# Substitutions in a nanobody against HapK

The target is the bacterial REDY-like protein HapK: MPKFKMLVLSNAVDARDEEFNRWYDEVHLRDVFRVPGVTGAERYRMRSGKGWKYLAIYELECDDPAAVERELMARAGTDAMQMTDAFDMQSFYMGSAELITPFRAA

The starting nanobody (VHH) is: QVQLVESGGGLVQAGGSLRLSCAASGIDFDSYIMAWYRQDPGKQRALVARIFGGWKPKYDDSVKGRFTISRDNAKNTVHLQMNSLKPEDTAVYYCNARSIFSAAQYWGQGTQVTVSS

Backbone model:
């Protein structure tokens, strides 16, 4: 099964970071894991760069990451994947990448 | 080529209604956040309403309860139902599309809404 990463760069609505992070960790990650092909998740607070405070990296094992993205988009905002008003919909970015070179320290 | 074409603007008396429409072509419509903005003379464009997928639509506080945004993915259109119009709603209204997969953003040419007392 091919391996990909799916990246979500996002912001909380101003002054609602605690609500955003609580929803993400307690609700959202579980809903994303129900999407077929999603096999892992890590969340990060950005320490450098501009425009986004948060990054989620998902591990995908699938033939077509576009199909995973479409399924996630179809669920978002429904009972299957309830979204918080603290998520800044105007600034988020989502994309996927294929592993081309694995490289590890010996 | 990407095109956003607004229609439905015009002159209406206070308390009346208008329905703005925006027809989109040249984009994968389902993957775009669709929005209406307004522009007052000499000011920056301001968000009026936005809609994406199954997410709860967002509205500027001044229009909540009076305006409703909706989209028809089969026809690649987004609409703004504008009820209980006030003279303060007079502006040029712009359709906007923002891709969730890239930096791509597109604007229509705008449609004038004029509300008389």

The site on HapK includes helix residues Glu69 and Met73, strand residues Tyr93 and Met94, and loop residues such as Ala76, Gly77, Met83, Asp85, Phe87 and Met89 through Phe92.

All structures here are modeled, and the effects on binding are estimates that no experiment has tested. Numbering is sequential along each chain rather than by an antibody scheme. Each variant is made from, and compared with, the current lead. At first this is the starting nanobody, which has no reliably predicted position on HapK.

## Aspartate in place of Gly54

Q: What does aspartate in place of Gly54 do in CDR2?

A: It gives a predicted loss and is dropped. Aspartate adds charge and restricts the backbone, but neither design is placed reliably enough for contacts to explain the result.

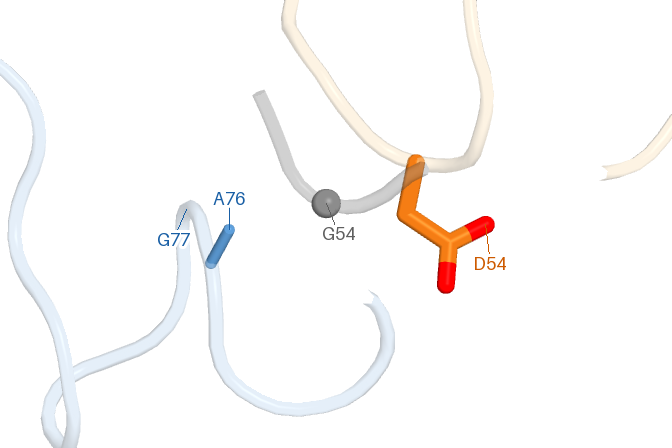
Aspartate (orange) in place of Gly54 (gray), with HapK's Ala76 and Gly77 (blue). Dashes in these pictures mark polar contacts in a single prediction; the text counts only contacts that most of the models share.

## Leucine in place of Phe52, aspartate in place of Ser102

Q: What follows from leucine in place of Phe52 in CDR2, with aspartate in place of Ser102 in CDR3?

A: The variant scores about level with the current lead, which stays. Its placement remains uncertain, and the substitutions could be individually neutral or could offset each other.

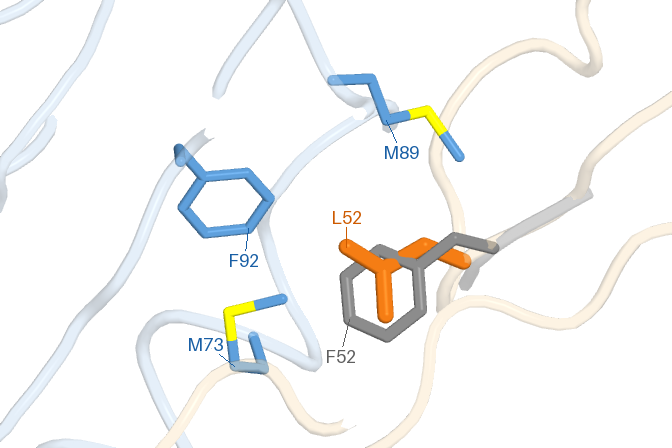
Leucine in place of Phe52, with HapK's Met73, Met89 and Phe92.

## Tyrosine in place of Ile51

Q: How does tyrosine in place of Ile51 fare in CDR2?

A: Predicted affinity is essentially unchanged, and isoleucine stays. The larger, aromatic side chain brings no dependable binding mode.

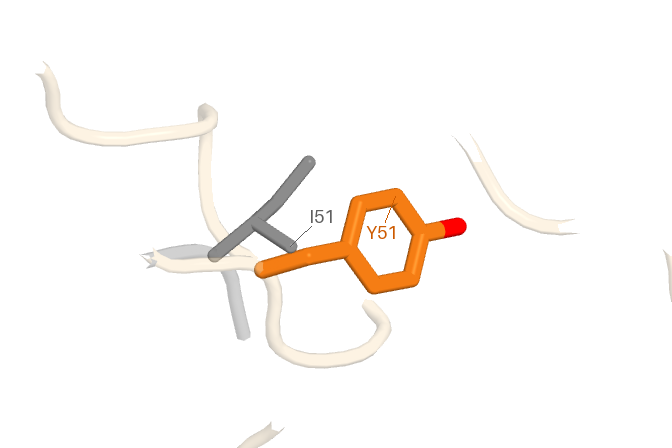
Tyrosine in place of Ile51, with no HapK residue near enough to draw.

## Methionine in place of Arg98

Q: What happens with methionine in place of Arg98 in CDR3?

A: The variant scores below the current lead and is set aside. Methionine is long but uncharged, so the missing charge may matter, though there are no trustworthy contacts to confirm this.

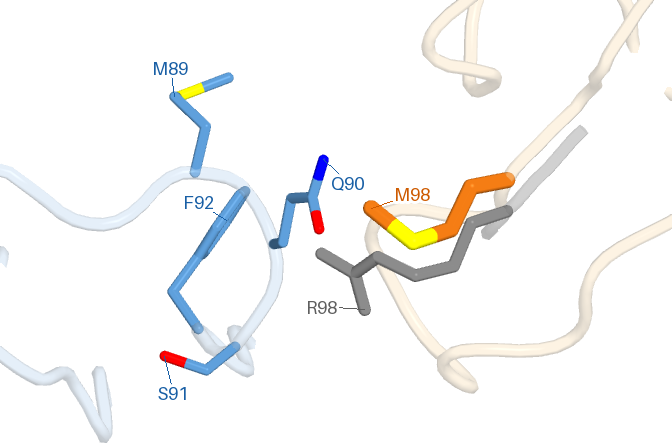
Methionine in place of Arg98, with HapK's Met89 through Phe92.

## Valine in place of Arg98

Q: What about valine in place of Arg98?

A: It is expected to reduce affinity, so arginine stays. Valine gives up both reach and charge, and the uncertain placement cannot tell us which counts.

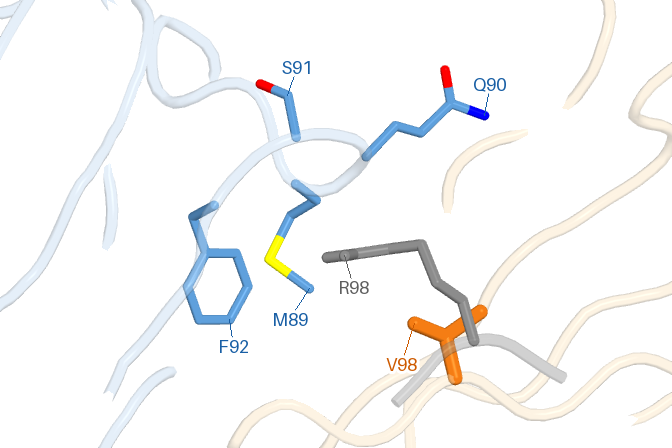
Valine in place of Arg98, with HapK's Met89 through Phe92.

## Lysine in place of Arg98

Q: How does lysine in place of Arg98 compare?

A: It roughly ties with the current lead and is not adopted. Placement is still unresolved, but the contrast with methionine and valine suggests that this position prefers a positive charge.

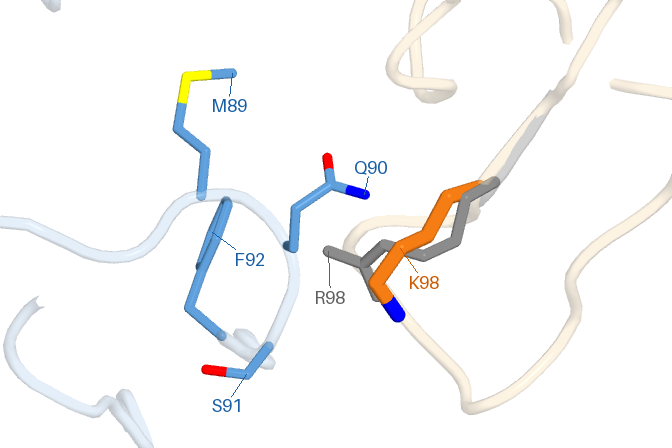
Lysine in place of Arg98, with HapK's Met89 through Phe92.

## Alanine in place of Gly54, valine in place of Ile100

Q: What comes of alanine in place of Gly54 in CDR2, with valine in place of Ile100 in CDR3?

A: The pair brings a large predicted gain and becomes the current lead. The nanobody now has a credible position on HapK. Its Ala54 rests against the target's Gly77, while its Val100 meets the target's Phe92 and forms a backbone-to-backbone hydrogen bond with the target's Met94.

Alanine may steady the loop, and the smaller valine may let the backbones approach. Because the two arrive together, neither can take the credit alone.

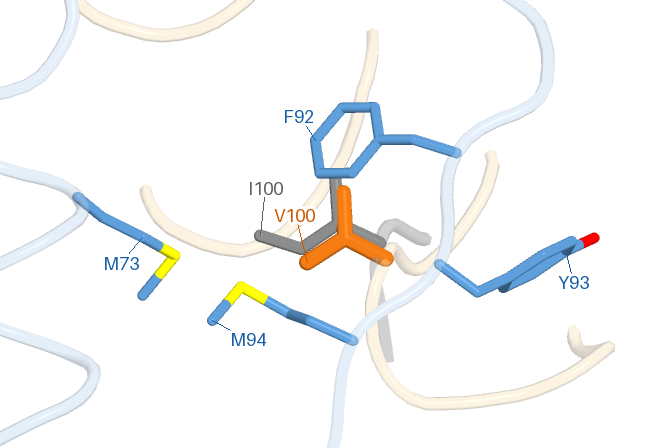
Valine in place of Ile100, with HapK's Met73, Phe92, Tyr93 and Met94.

## Methionine in place of Trp55

Q: What is the effect of methionine in place of Trp55 in CDR2?

A: The result is a predicted loss, and tryptophan stays. Trp55 nestles among HapK's Ala76, Met83, Phe87, Met89 and Phe92, whereas methionine keeps only Met83 and Met89. The nanobody's Arg50, Phe52 and Ala54 also lose their packing against the target's Gln90, Phe92 and Gly77, respectively. A flexible hydrophobic chain apparently cannot fill this pocket as a broad ring does.

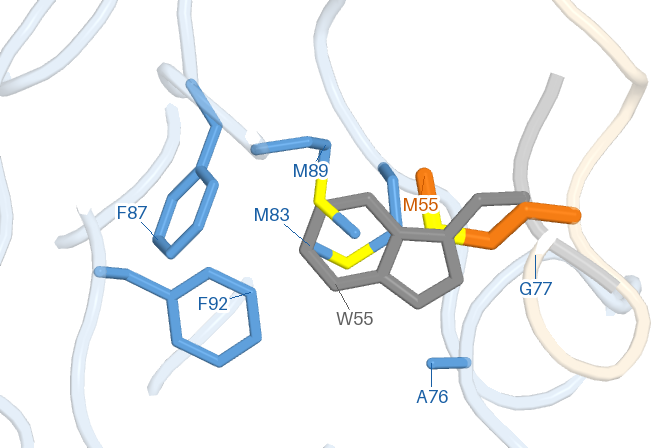
Methionine in place of Trp55, with HapK's Ala76, Met83, Phe87, Met89 and Phe92.

## Aspartate in place of Ser99, isoleucine in place of Phe101

Q: How does CDR3 respond to aspartate in place of Ser99 and isoleucine in place of Phe101?

A: This variant scores far below the current lead and is dropped. Beforehand, Ser99 only grazes HapK's Tyr93, and Phe101 lies against HapK's Glu69, Met73 and Met94. Afterward, the nanobody cannot be placed reliably. The lost ring, the new charge or both could be responsible.

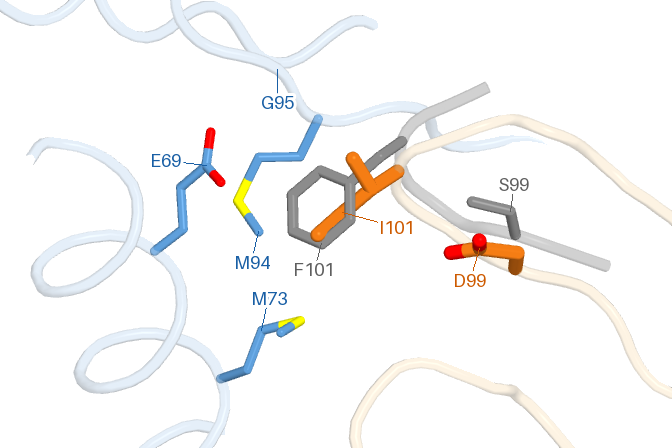
Isoleucine in place of Phe101 and aspartate in place of Ser99, with HapK's Glu69, Met73, Met94 and Gly95.

## Isoleucine in place of Arg50

Q: What does isoleucine in place of Arg50 do in CDR2?

A: It is expected to enhance affinity greatly, and the variant becomes the current lead. Both side chains contact HapK's Met89 and Gln90. The difference appears at the nanobody's Lys58, which now packs against the target's Asp85 and Met89 and hydrogen-bonds to the backbone of the target's Phe87. Removing a long, positive side chain plausibly lets this lysine settle in.

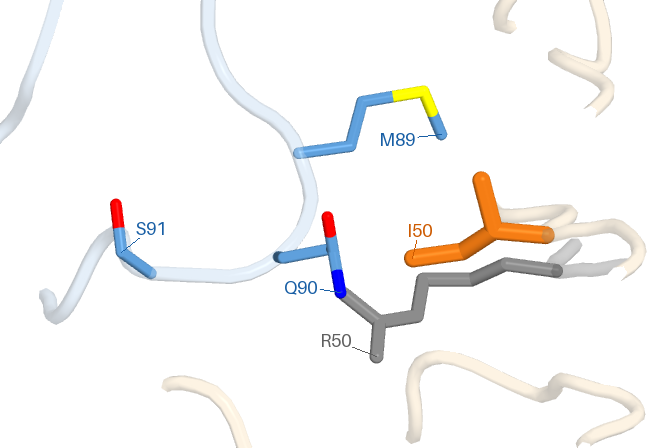
Isoleucine in place of Arg50, with HapK's Met89, Gln90 and Ser91.

## Methionine in place of Ile51, glutamine in place of Lys56

Q: What happens in CDR2 with methionine in place of Ile51 and glutamine in place of Lys56?

A: Predicted affinity holds about steady, and the current lead stays. Either residue at position 51 only brushes HapK's Met89. Glutamine gives up the salt bridge from Lys56 to HapK's Asp85 and merely skims Met89. The nanobody's Phe52 gains packing against that same methionine, while its Arg98 loses a hydrogen bond to the methionine's backbone. These changes may balance out.

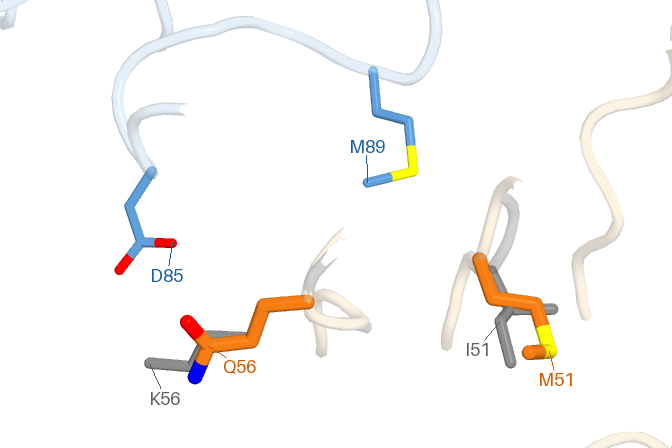
Glutamine in place of Lys56 and methionine in place of Ile51, with HapK's Asp85 and Met89.

## Tryptophan in place of Phe101

Q: How does tryptophan in place of Phe101 fare in CDR3?

A: It scores about the same as the current lead, so phenylalanine stays. Tryptophan preserves the contacts with HapK's Glu69, Met73 and Met94 and also reaches its Gly95. Either aromatic side chain seems to cover this patch adequately.

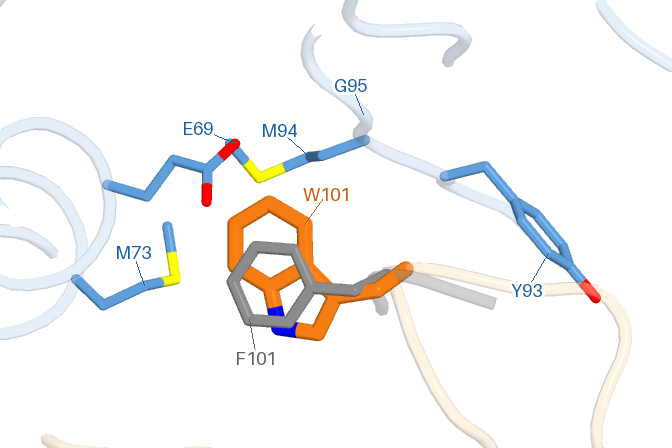
Tryptophan in place of Phe101, with HapK's Glu69, Met73, Tyr93, Met94 and Gly95.

## Valine in place of Ile33

Q: What follows from valine in place of Ile33 in CDR1?

A: A predicted gain makes this variant the current lead. Both residues sit against HapK's Phe92, so the contacts do not explain the difference. The shorter side chain may simply fit more comfortably beside the ring.

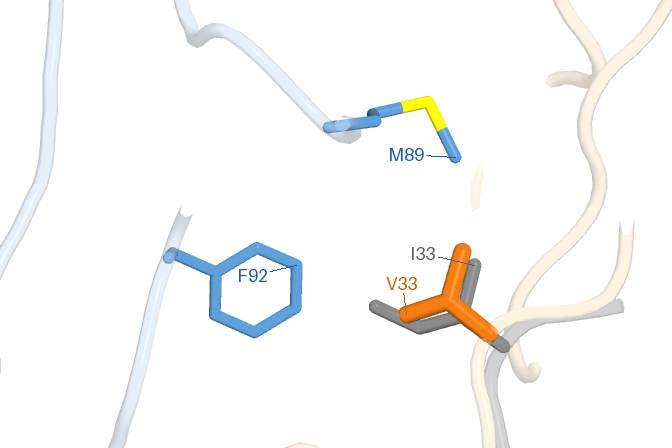
Valine in place of Ile33, with HapK's Met89 and Phe92.

## Tyrosine in place of Trp55 and of Val100

Q: What comes of tyrosine in place of both Trp55 in CDR2 and Val100 in CDR3?

A: The pair is expected to reduce affinity and is not kept. Tyr55 retains most of tryptophan's partners but loses HapK's Phe92. Tyr100 keeps valine's contacts and adds packing against HapK's Met73 and Met94.

The nanobody's Arg98 gains packing against the target's Gln90, but its Phe101 loses the target's Glu69, Met73 and Met94. Tyr100 may crowd out its neighbor, although the smaller ring at position 55 could also contribute.

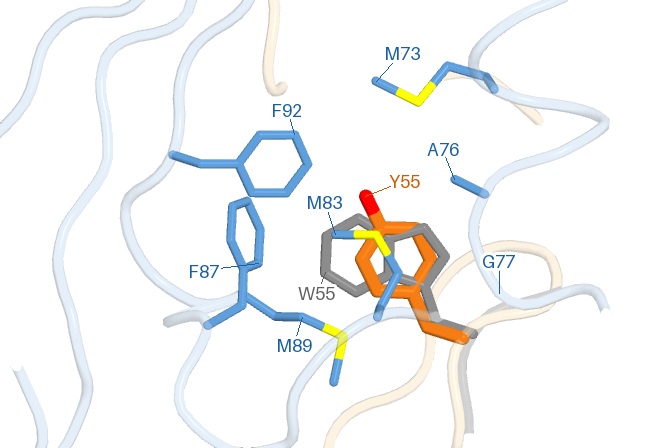
Tyrosine in place of Trp55, with HapK's Ala76, Met83, Phe87, Met89 and Phe92.

## Aspartate in place of Trp55

Q: What is the effect of aspartate in place of Trp55?

A: The predicted loss is large, and tryptophan stays. Aspartate touches HapK's Met83 and Met89 but loses its Ala76, Phe87 and Phe92. New packing between the nanobody's Val100 and the target's Met94 does not compensate. Like methionine, aspartate probably underfills the pocket, with the added cost of a charge in nonpolar surroundings.

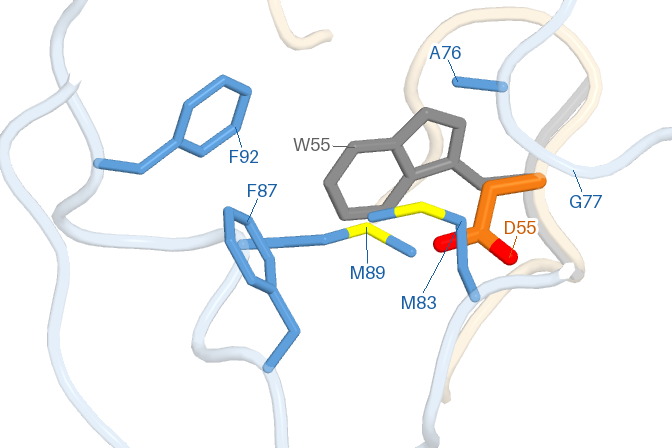
Aspartate in place of Trp55, with HapK's Ala76, Met83, Phe87, Met89 and Phe92.

## Tyrosine in place of Lys56, methionine in place of Val100

Q: How does tyrosine in place of Lys56 in CDR2 fare alongside methionine in place of Val100 in CDR3?

A: The variant scores far below the current lead and is set aside. Tyr56 trades the salt bridge with HapK's Asp85 for packing against HapK's Ala76, Met83 and Met89. Met100 keeps valine's contacts and adds packing against the target's Met73 and Met94.

The nanobody's Trp55 shifts from the target's Ala76 and Met83 to its Gly77, which the nanobody's Ala54 no longer touches. Phe52, in the same loop, gains HapK's Leu72 and Ala76. Tyr56 may be competing with Trp55 for its pocket, but neither substitution is tested alone.

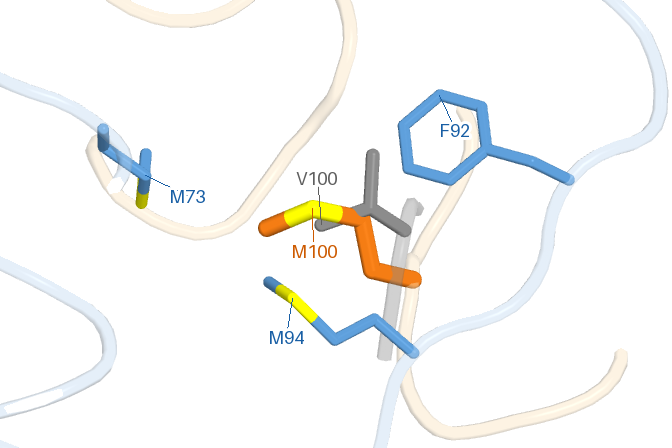
Methionine in place of Val100, with HapK's Met73, Phe92 and Met94.

## The final design

The best design carries valine in place of Ile33, isoleucine in place of Arg50, alanine in place of Gly54 and valine in place of Ile100. It scores far above the start, and its interface is predicted with confidence.

Its sequence is: QVQLVESGGGLVQAGGSLRLSCAASGIDFDSYVMAWYRQDPGKQRALVAIIFGAWKPKYDDSVKGRFTISRDNAKNTVHLQMNSLKPEDTAVYYCNARSVFSAAQYWGQGTQVTVSS

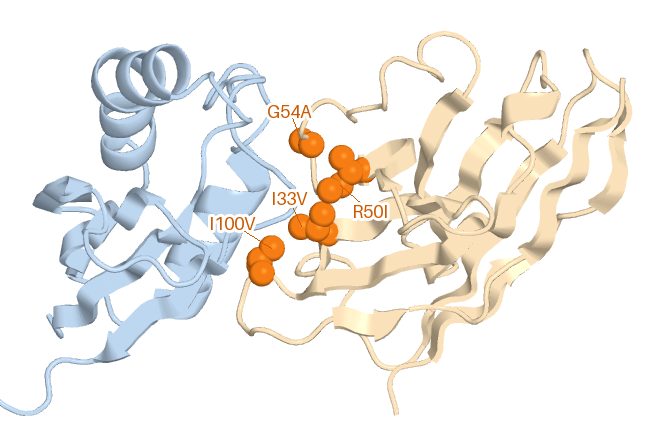
The final complex, with HapK in pale blue, the nanobody in pale orange and the side chains that differ from the start as orange spheres.

## What HapK wants from a binder

The predictions favor aromatic anchors at nanobody positions 55 and 101. Tryptophan at 55 fills the pocket formed by HapK's Ala76, Met83, Phe87, Met89 and Phe92, and phenylalanine or tryptophan at 101 covers HapK's Glu69, Met73 and Met94. Around them, compact nonpolar residues score best: valine at 33, isoleucine at 50 and, as a pair, alanine at 54 with valine at 100.

Polar contacts complete the modeled interface. The nanobody's Arg98 hydrogen-bonds to the target backbone at Met89, Gln90 and Phe92, and a long, positive side chain appears preferred there. Its Lys58 bonds to the target backbone at Asp85 and Phe87, and its framework Tyr37 bonds to the target's Gln90, though neither position is varied. Its Lys56 forms a salt bridge with the target's Asp85 that may be dispensable.

The predictions argue against a smaller or charged residue at 55, methionine or valine at 98, and arginine at 50. They also suggest caution with aspartate at 54 or 99, and with bulky residues at 56 or 100, whose new contacts may come at the expense of a neighboring anchor.